Student: The target is the U-box domain of Arabidopsis thaliana U-box domain-containing protein 26: QIPYHFRCPISLDLMSDPVTISTGQTYDRTSIDSWIAMGNTTCPVTRVALSDFTLIPNHTLRRLIQEWCVANRSN

The starting antibody Fv, with heavy (HC) and light (LC) chains each numbered sequentially, is: VH: QVQLVQSGAEVKKPGSSVKVSCKASGGTDSINYIHWVRQAPGQGLEYLGYIIMFLGKANYNEKFKGRVTITADKSTSTAYMELSSLRSEDTAVYYCARTDASYDDHAGFYWGQGTMVTVSS VL: DVVMTQSPLSLPVTLGQPASISCRSSQSLLDSDDNINRYWFQQRPGQSPRRLIYKVSTRDSGVPDRFSGSGSGTDFTLKISRVEAEDVGVYYCMQEENGLQTFGQGTKLEIK

Structure prediction before any mutation:
Amino acid sequence: QIPYHFRCPISLDLMSDPVTISTGQTYDRTSIDSWIAMGNTTCPVTRVALSDFTLIPNHTLRRLIQEWCVANRSN
Amino acid sequence: QVQLVQSGAEVKKPGSSVKVSCKASGGTDSINYIHWVRQAPGQGLEYLGYIIMFLGKANYNEKFKGRVTITADKSTSTAYMELSSLRSEDTAVYYCARTDASYDDHAGFYWGQGTMVTVSS
Amino acid sequence: DVVMTQSPLSLPVTLGQPASISCRSSQSLLDSDDNINRYWFQQRPGQSPRRLIYKVSTRDSGVPDRFSGSGSGTDFTLKISRVEAEDVGVYYCMQEENGLQTFGQGTKLEIK
């Protein structure tokens, strides 16, 4: 079972490269990149307009996910 | 208002494949998911899998992995479910259902009208 | 593998009397608030299912207030305070995890 906060709100999969957008929401990079590449200018789940398209890596979340994966990989 | 319209009833022979379509109209341009659920005559609901429409990425119930393929055509807002190697126990009404991504889950849950698939020799 | 177990599977009820349907999940959801991903559906004869309850206890739009949901952890209940003729049908609990849905076996509600 993947913890709720480790899942991408778009793909519903474990995030491999969590990035935070201008609304404060965090997504997997590949998913949010696809959303923006299609010409969308809003946050996918809040629908708030993005002030810019900067994707800020969430290093703490990435580390927590990696630690969780190690703790649960053999099961 | 979201509407889901499915393709018509099908009669198939064992060993063949069936492909059911589900066309969505209305609704917002939100991230949305099309789920596939079937119901054998007199039986309960059985989940097959879903597709994330804008990504074209599908996830499957492990029970059906290898036999079910779910795809999407975004230009027509249509999802497809194909079930291969049909057997008599695959006779069922196949439903599509739509859910939308939401952090605060107020989104509706919409069902198609169902598609009867009959597998008989 | 998550299993959703409903009880009873057959529920004959006298008009105007209460009805109660139980659902038990074999597995609790992670992180949490198990109260987010729990649903109840109604399927009237010859119709597609419709959502009645989401988030354990929130009624969907247009659902009469005689329907209520409750529960926590692995055990959830749907109650109908006064059964009406239009309530005939099959009721399903459902749990969602990572987008994948698991339905209970269904409870057939009939008027006796």

Tutor: All structures and binding effects here are predictions that only experiments could confirm.

Student: What does HC Y50H do in the first round?

Tutor: The predicted effect is neutral, so the starting design remains the incumbent. In CDR-H2, HC Tyr50 rests against target Leu12, which the smaller histidine only grazes. HC Ile52 picks up that leucine, perhaps compensating, while HC Tyr33 and Phe54 lose contacts with target Ile10.

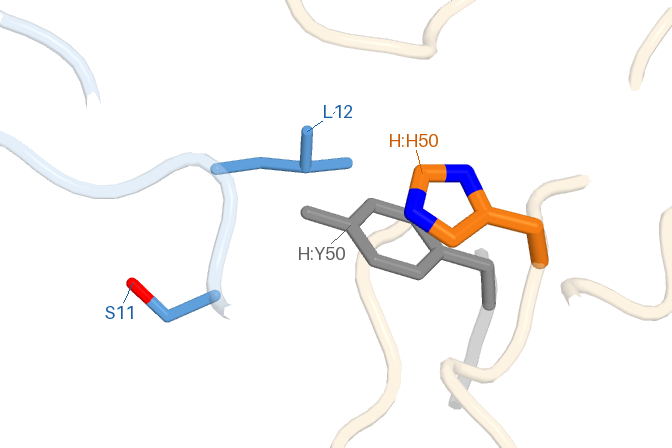
HC Y50H is shown with the old side chain in gray, the new one in orange, and target Ser11 and Leu12 in blue. Only one of the repeated predictions is pictured each time, with dashes for its possible hydrogen bonds; the text follows the consensus of the predictions, so the two can differ.

Student: What about LC S28Q+L30Q?

Tutor: Expected binding is about the same, and the incumbent stays. In CDR-L1, position 28 skims target Gln1 either way, while LC Gln30 gives up the leucine's packing and backbone hydrogen bond with that residue. Those contacts probably contribute little.

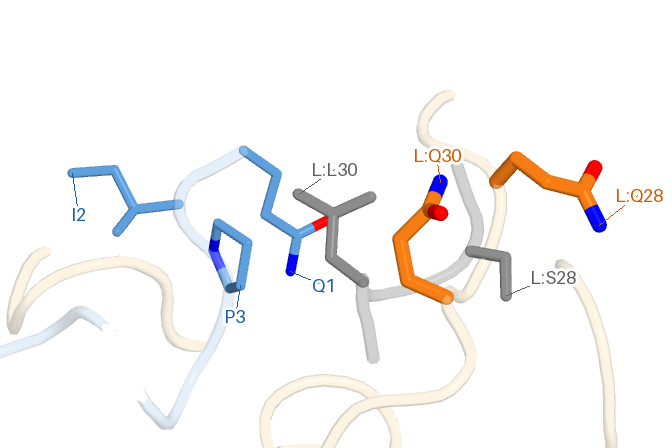
LC S28Q+L30Q appears beside target Gln1, Ile2 and Pro3.

Student: And LC Q27H, in the same loop?

Tutor: No real change is predicted, so it is not kept. Glutamine and histidine both merely brush target Gln1, and a new contact between LC Asp31 and target Tyr4 brings no evident benefit.

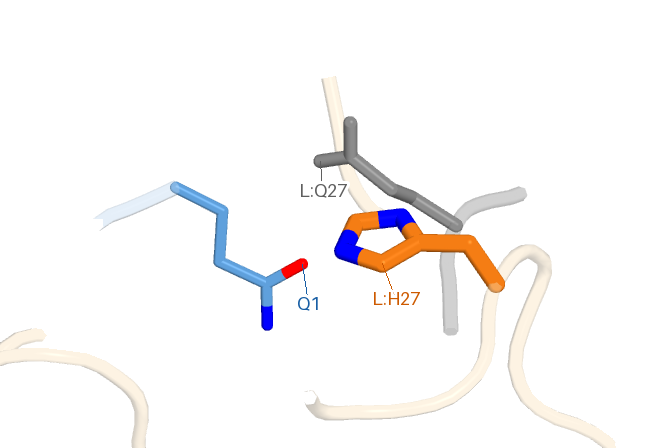
LC Q27H is drawn with target Gln1.

Student: How does HC D29E+L55H fare?

Tutor: It is expected to be a weaker binder and is dropped. In the incumbent, HC Asp29 in CDR-H1 lies at the fringe of target Trp35 and Arg47, and HC Leu55 in CDR-H2 sits against target Ser11. The variant cannot be placed reliably, so contacts cannot tell us which mutation is responsible.

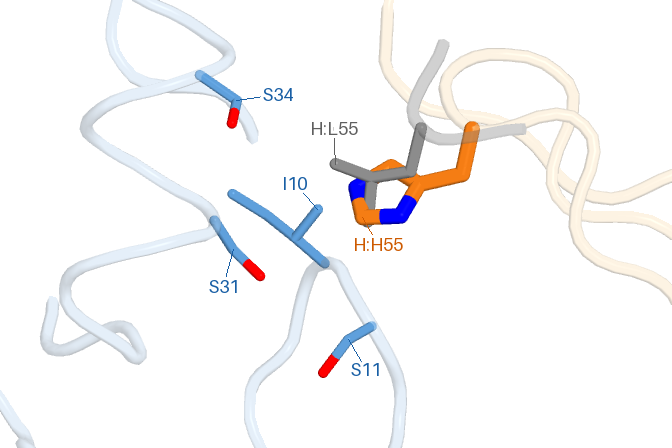
HC L55H is shown with target Ile10, Ser11, Ser31 and Ser34.

Student: What happens with HC D29N+Y103F?

Tutor: Predicted binding stays level, and the incumbent holds. HC Asn29 hydrogen-bonds to target Asn40 and, through its backbone, to target Arg47. In CDR-H3, HC Phe103 settles against target Gln25, Val45 and Thr46, with a backbone hydrogen bond to that valine, where tyrosine makes only glancing contact. Why these additions bring no gain is unclear.

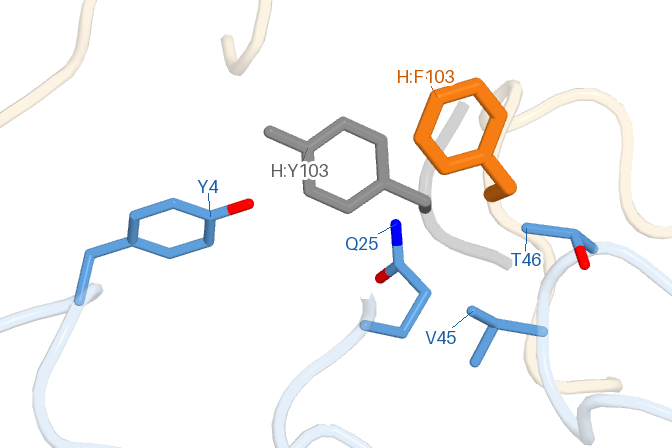
HC Y103F appears with target Tyr4, Gln25, Val45 and Thr46.

Student: And HC Y33I + LC D31W?

Tutor: The predicted effect is negative, so neither is kept. HC Tyr33 in CDR-H1 hydrogen-bonds to the backbone of target Pro9 and Ile10 and leans on target Leu12, whereas LC Asp31 hardly reaches target Tyr4. Isoleucine's side chain cannot make those bonds, a plausible cause, but the variant's placement is uncertain and the tryptophan may also matter.

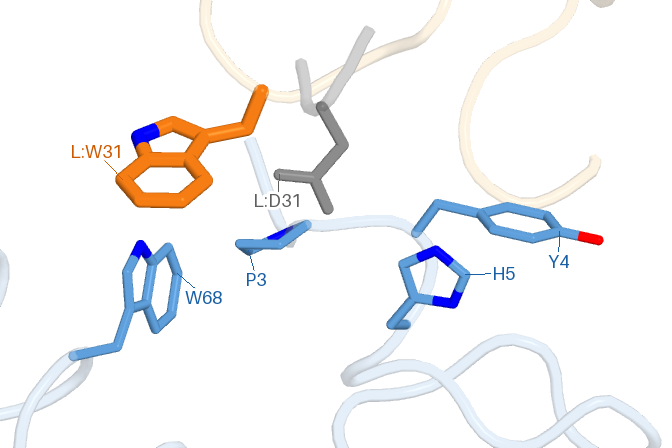
LC D31W, laid onto the incumbent's pose, is shown with target Pro3, Tyr4, His5 and Trp68.

Student: What comes of HC I31Q+F54W?

Tutor: A much weaker binder is expected, and the pair is rejected. HC Ile31 in CDR-H1 nestles against target Ile10, Trp35 and Pro44, while HC Phe54 in CDR-H2 covers target Ile10, Ser34, Trp35 and Met38. This largely nonpolar patch may tolerate a polar amide or a bulkier ring poorly, but no dependable pose emerges to clarify that.

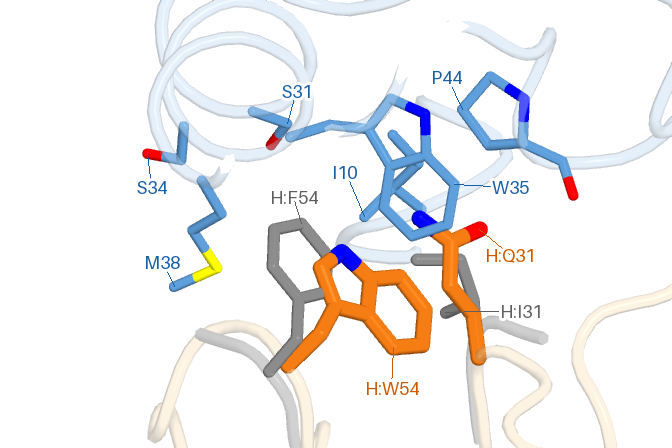
HC I31Q+F54W is overlaid on the incumbent's pose, with target Ile10, Ser34, Trp35, Met38 and Pro44.

Student: How about LC S28L+E97H?

Tutor: The predicted effect is negligible, leaving the incumbent in place. LC Leu28 loses the serine's faint contact with target Gln1, and in CDR-L3, LC His97 only skims that glutamine where glutamate lies against it. Again, this end of the target seems to matter little.

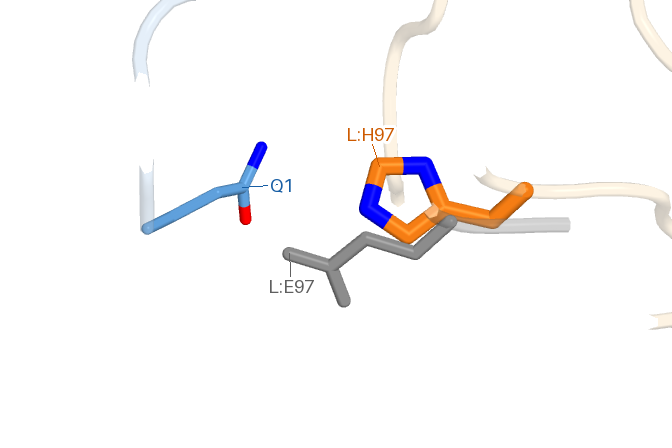
LC E97H is drawn beside target Gln1.

Student: What does HC A101L do?

Tutor: Its predicted effect is positive, and it becomes the incumbent. HC Ala101 in CDR-H3 scarcely reaches target Pro9 and Val45, whereas leucine fits against target Pro44 and Val45. Burying more nonpolar surface probably outweighs the lost hydrogen bond between HC Thr28 and target Arg47.

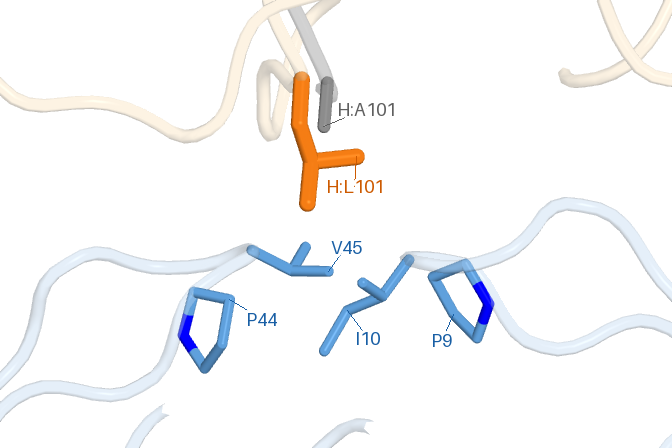
HC A101L is shown with target Pro9, Ile10, Pro44 and Val45.

Student: And HC F54L on that background?

Tutor: This is expected to be a stronger binder and is carried forward. HC Leu54 keeps contact with Ser34 and Trp35 on the target's helix but releases target Ile10 and Met38, while HC Leu55 gains target Ser31. The smaller side chain may let CDR-H2 sit more comfortably against the helix.

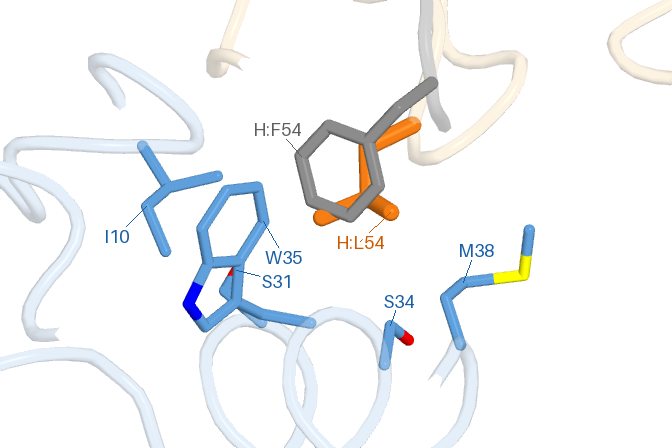
HC F54L appears with target Ile10, Ser31, Ser34, Trp35 and Met38.

Student: What about HC I31Y?

Tutor: The predicted effect is strongly negative, so isoleucine stays. Its fit against target Ile10, Trp35 and Pro44 gives way to a complex with no trustworthy arrangement. Tyrosine is probably too large for that space.

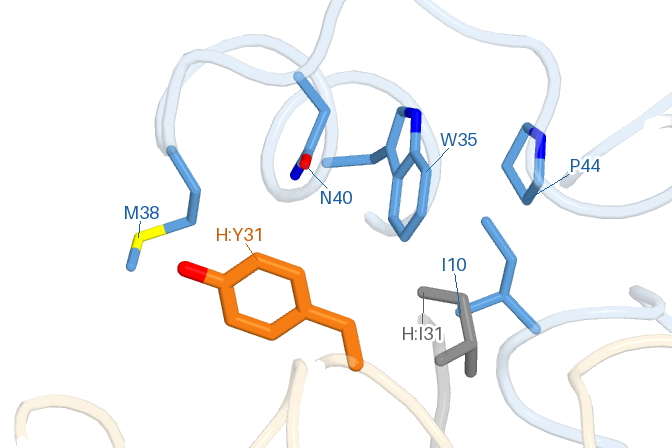
HC I31Y is drawn with target Ile10, Trp35, Met38, Asn40 and Pro44.

Student: How does HC L54K compare?

Tutor: It is expected to be a far weaker binder and is discarded. Lysine leaves target Ser34 and Trp35 and only brushes target Met38 and Asn40, while HC Leu55 loses target Ser11 and Ser31. The cost of burying a charge beside the tryptophan may push the loop away.

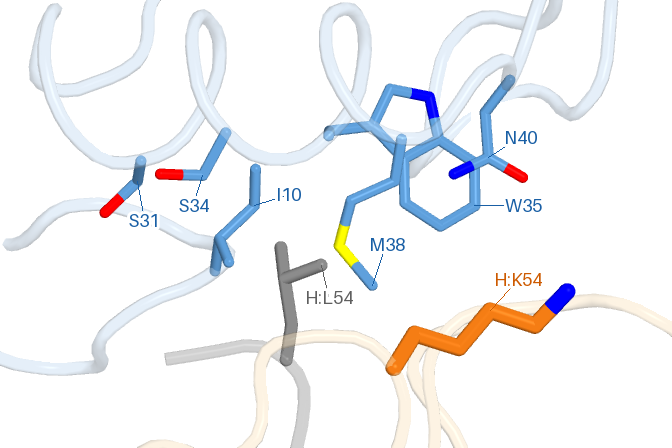
HC L54K is shown with target Ser31, Ser34, Trp35, Met38 and Asn40.

Student: And next door, HC L55W?

Tutor: A large negative effect is predicted, and the incumbent stands. HC Leu55 lies against target Ile10, Ser11 and Ser31; tryptophan trades target Ser11 for Ser34, and HC Leu54 shifts from target Ser34 to Met38. The big ring seems to crowd its neighbor, and a new salt bridge from LC Glu96 to target Arg7 does not rescue the variant.

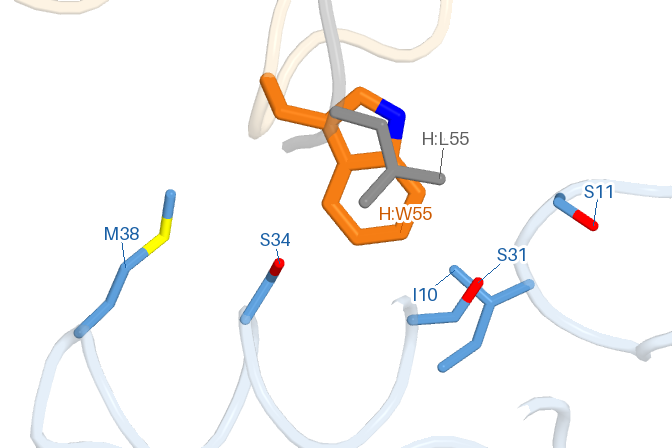
HC L55W appears with target Ile10, Ser11, Ser31, Ser34 and Met38.

Student: What does the round with HC S30G+I52R give?

Tutor: That variant is expected to be a much weaker binder, so it is set aside. HC Arg52 keeps the isoleucine's contact with target Ser11, hydrogen-bonds to that serine's backbone and forms a salt bridge with target Asp13. However, HC Lys57 loses its own bridge to that aspartate, so the charge pairing is merely exchanged. HC Gly30 loses a faint contact with target Arg47 and may loosen CDR-H1. Either mutation could be responsible.

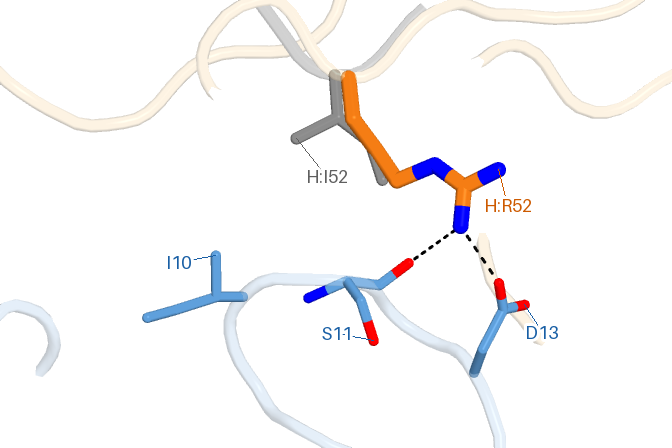
HC I52R is drawn with target Ile10, Ser11 and Asp13.

Student: What about HC I31F + LC D31Y?

Tutor: The predicted effect is sharply negative, and both are dropped. HC Phe31 retains target Ile10 and Trp35 but loses Pro44, and HC Leu55 loses target Ser31. LC Tyr31 meets target Pro3 and Tyr4, where aspartate has no lasting contact. A poorly fitting ring at HC position 31 would agree with HC I31Y, though this pair does not isolate it.

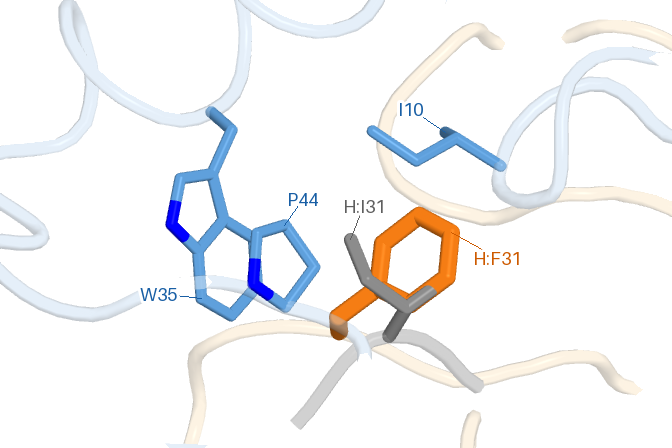
HC I31F is shown beside target Ile10, Trp35 and Pro44.

Student: And HC I31V + LC N37Y?

Tutor: A stronger binder is expected, making this the incumbent. HC Val31 preserves the contacts with target Ile10, Trp35 and Pro44, and LC Tyr37 in CDR-L1 grazes target Tyr4, where asparagine has no stable partner. HC Leu101 gains target Ile10, while HC Tyr103 loses target Thr46. Valine may leave room for that leucine, but the credit belongs to the pair.

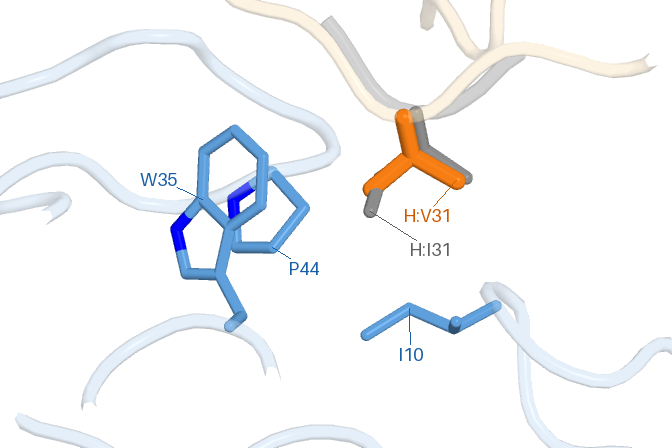
HC I31V appears with target Ile10, Trp35 and Pro44.

Student: What does HC Y33A do?

Tutor: Its predicted effect is strongly negative, so tyrosine is retained. Alanine has neither the hydroxyl that bonds to the backbone of target Pro9 and Ile10 nor the ring that meets target Leu12. No reliable pose results, as in the round containing HC Y33I, which suggests this tyrosine is an anchor.

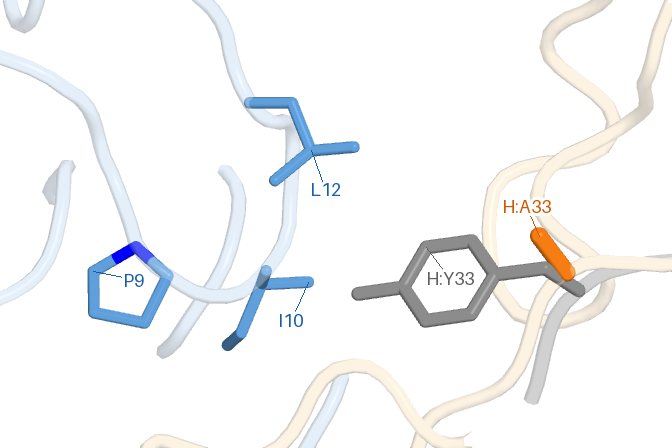
HC Y33A is drawn with target Pro9, Ile10 and Leu12.

Student: Which design comes out best overall?

Tutor: The one carrying HC I31V+F54L+A101L and LC N37Y. It is expected to be a much stronger binder than the start, and its interface is predicted with confidence: VH: QVQLVQSGAEVKKPGSSVKVSCKASGGTDSVNYIHWVRQAPGQGLEYLGYIIMLLGKANYNEKFKGRVTITADKSTSTAYMELSSLRSEDTAVYYCARTDLSYDDHAGFYWGQGTMVTVSS VL: DVVMTQSPLSLPVTLGQPASISCRSSQSLLDSDDNIYRYWFQQRPGQSPRRLIYKVSTRDSGVPDRFSGSGSGTDFTLKISRVEAEDVGVYYCMQEENGLQTFGQGTKLEIK

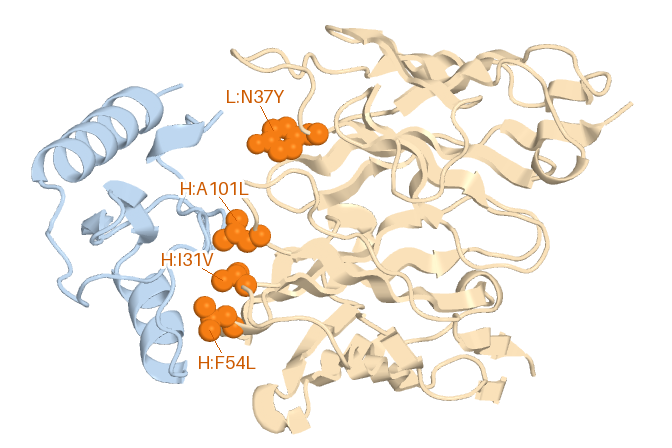
The whole final complex shows the target in pale blue, the binder in pale orange, and side chains that differ from the start as orange spheres.

Student: So what does this target want from a binder?

Tutor: The predictions favor moderately sized aliphatic side chains around target Ile10, Trp35, Pro44 and Val45. That means valine or isoleucine at HC 31, leucines at HC 54 and 55 along the helix, and leucine at HC 101 to reach where alanine falls short. They also favor HC Tyr33 for hydrogen bonding to the target's loop backbone. Around this core, the modelled interface keeps HC Ile52 against target Ser11, HC Lys57 paired with target Asp13, and the backbone of HC Tyr103 bonded to target Val45.

They disfavor aromatic rings at HC 31, lysine at HC 54, tryptophan at HC 55 and trimming HC Tyr33. LC mutations near target Gln1 make little predicted difference, and extra contacts elsewhere do not appear to make up for a disturbed core.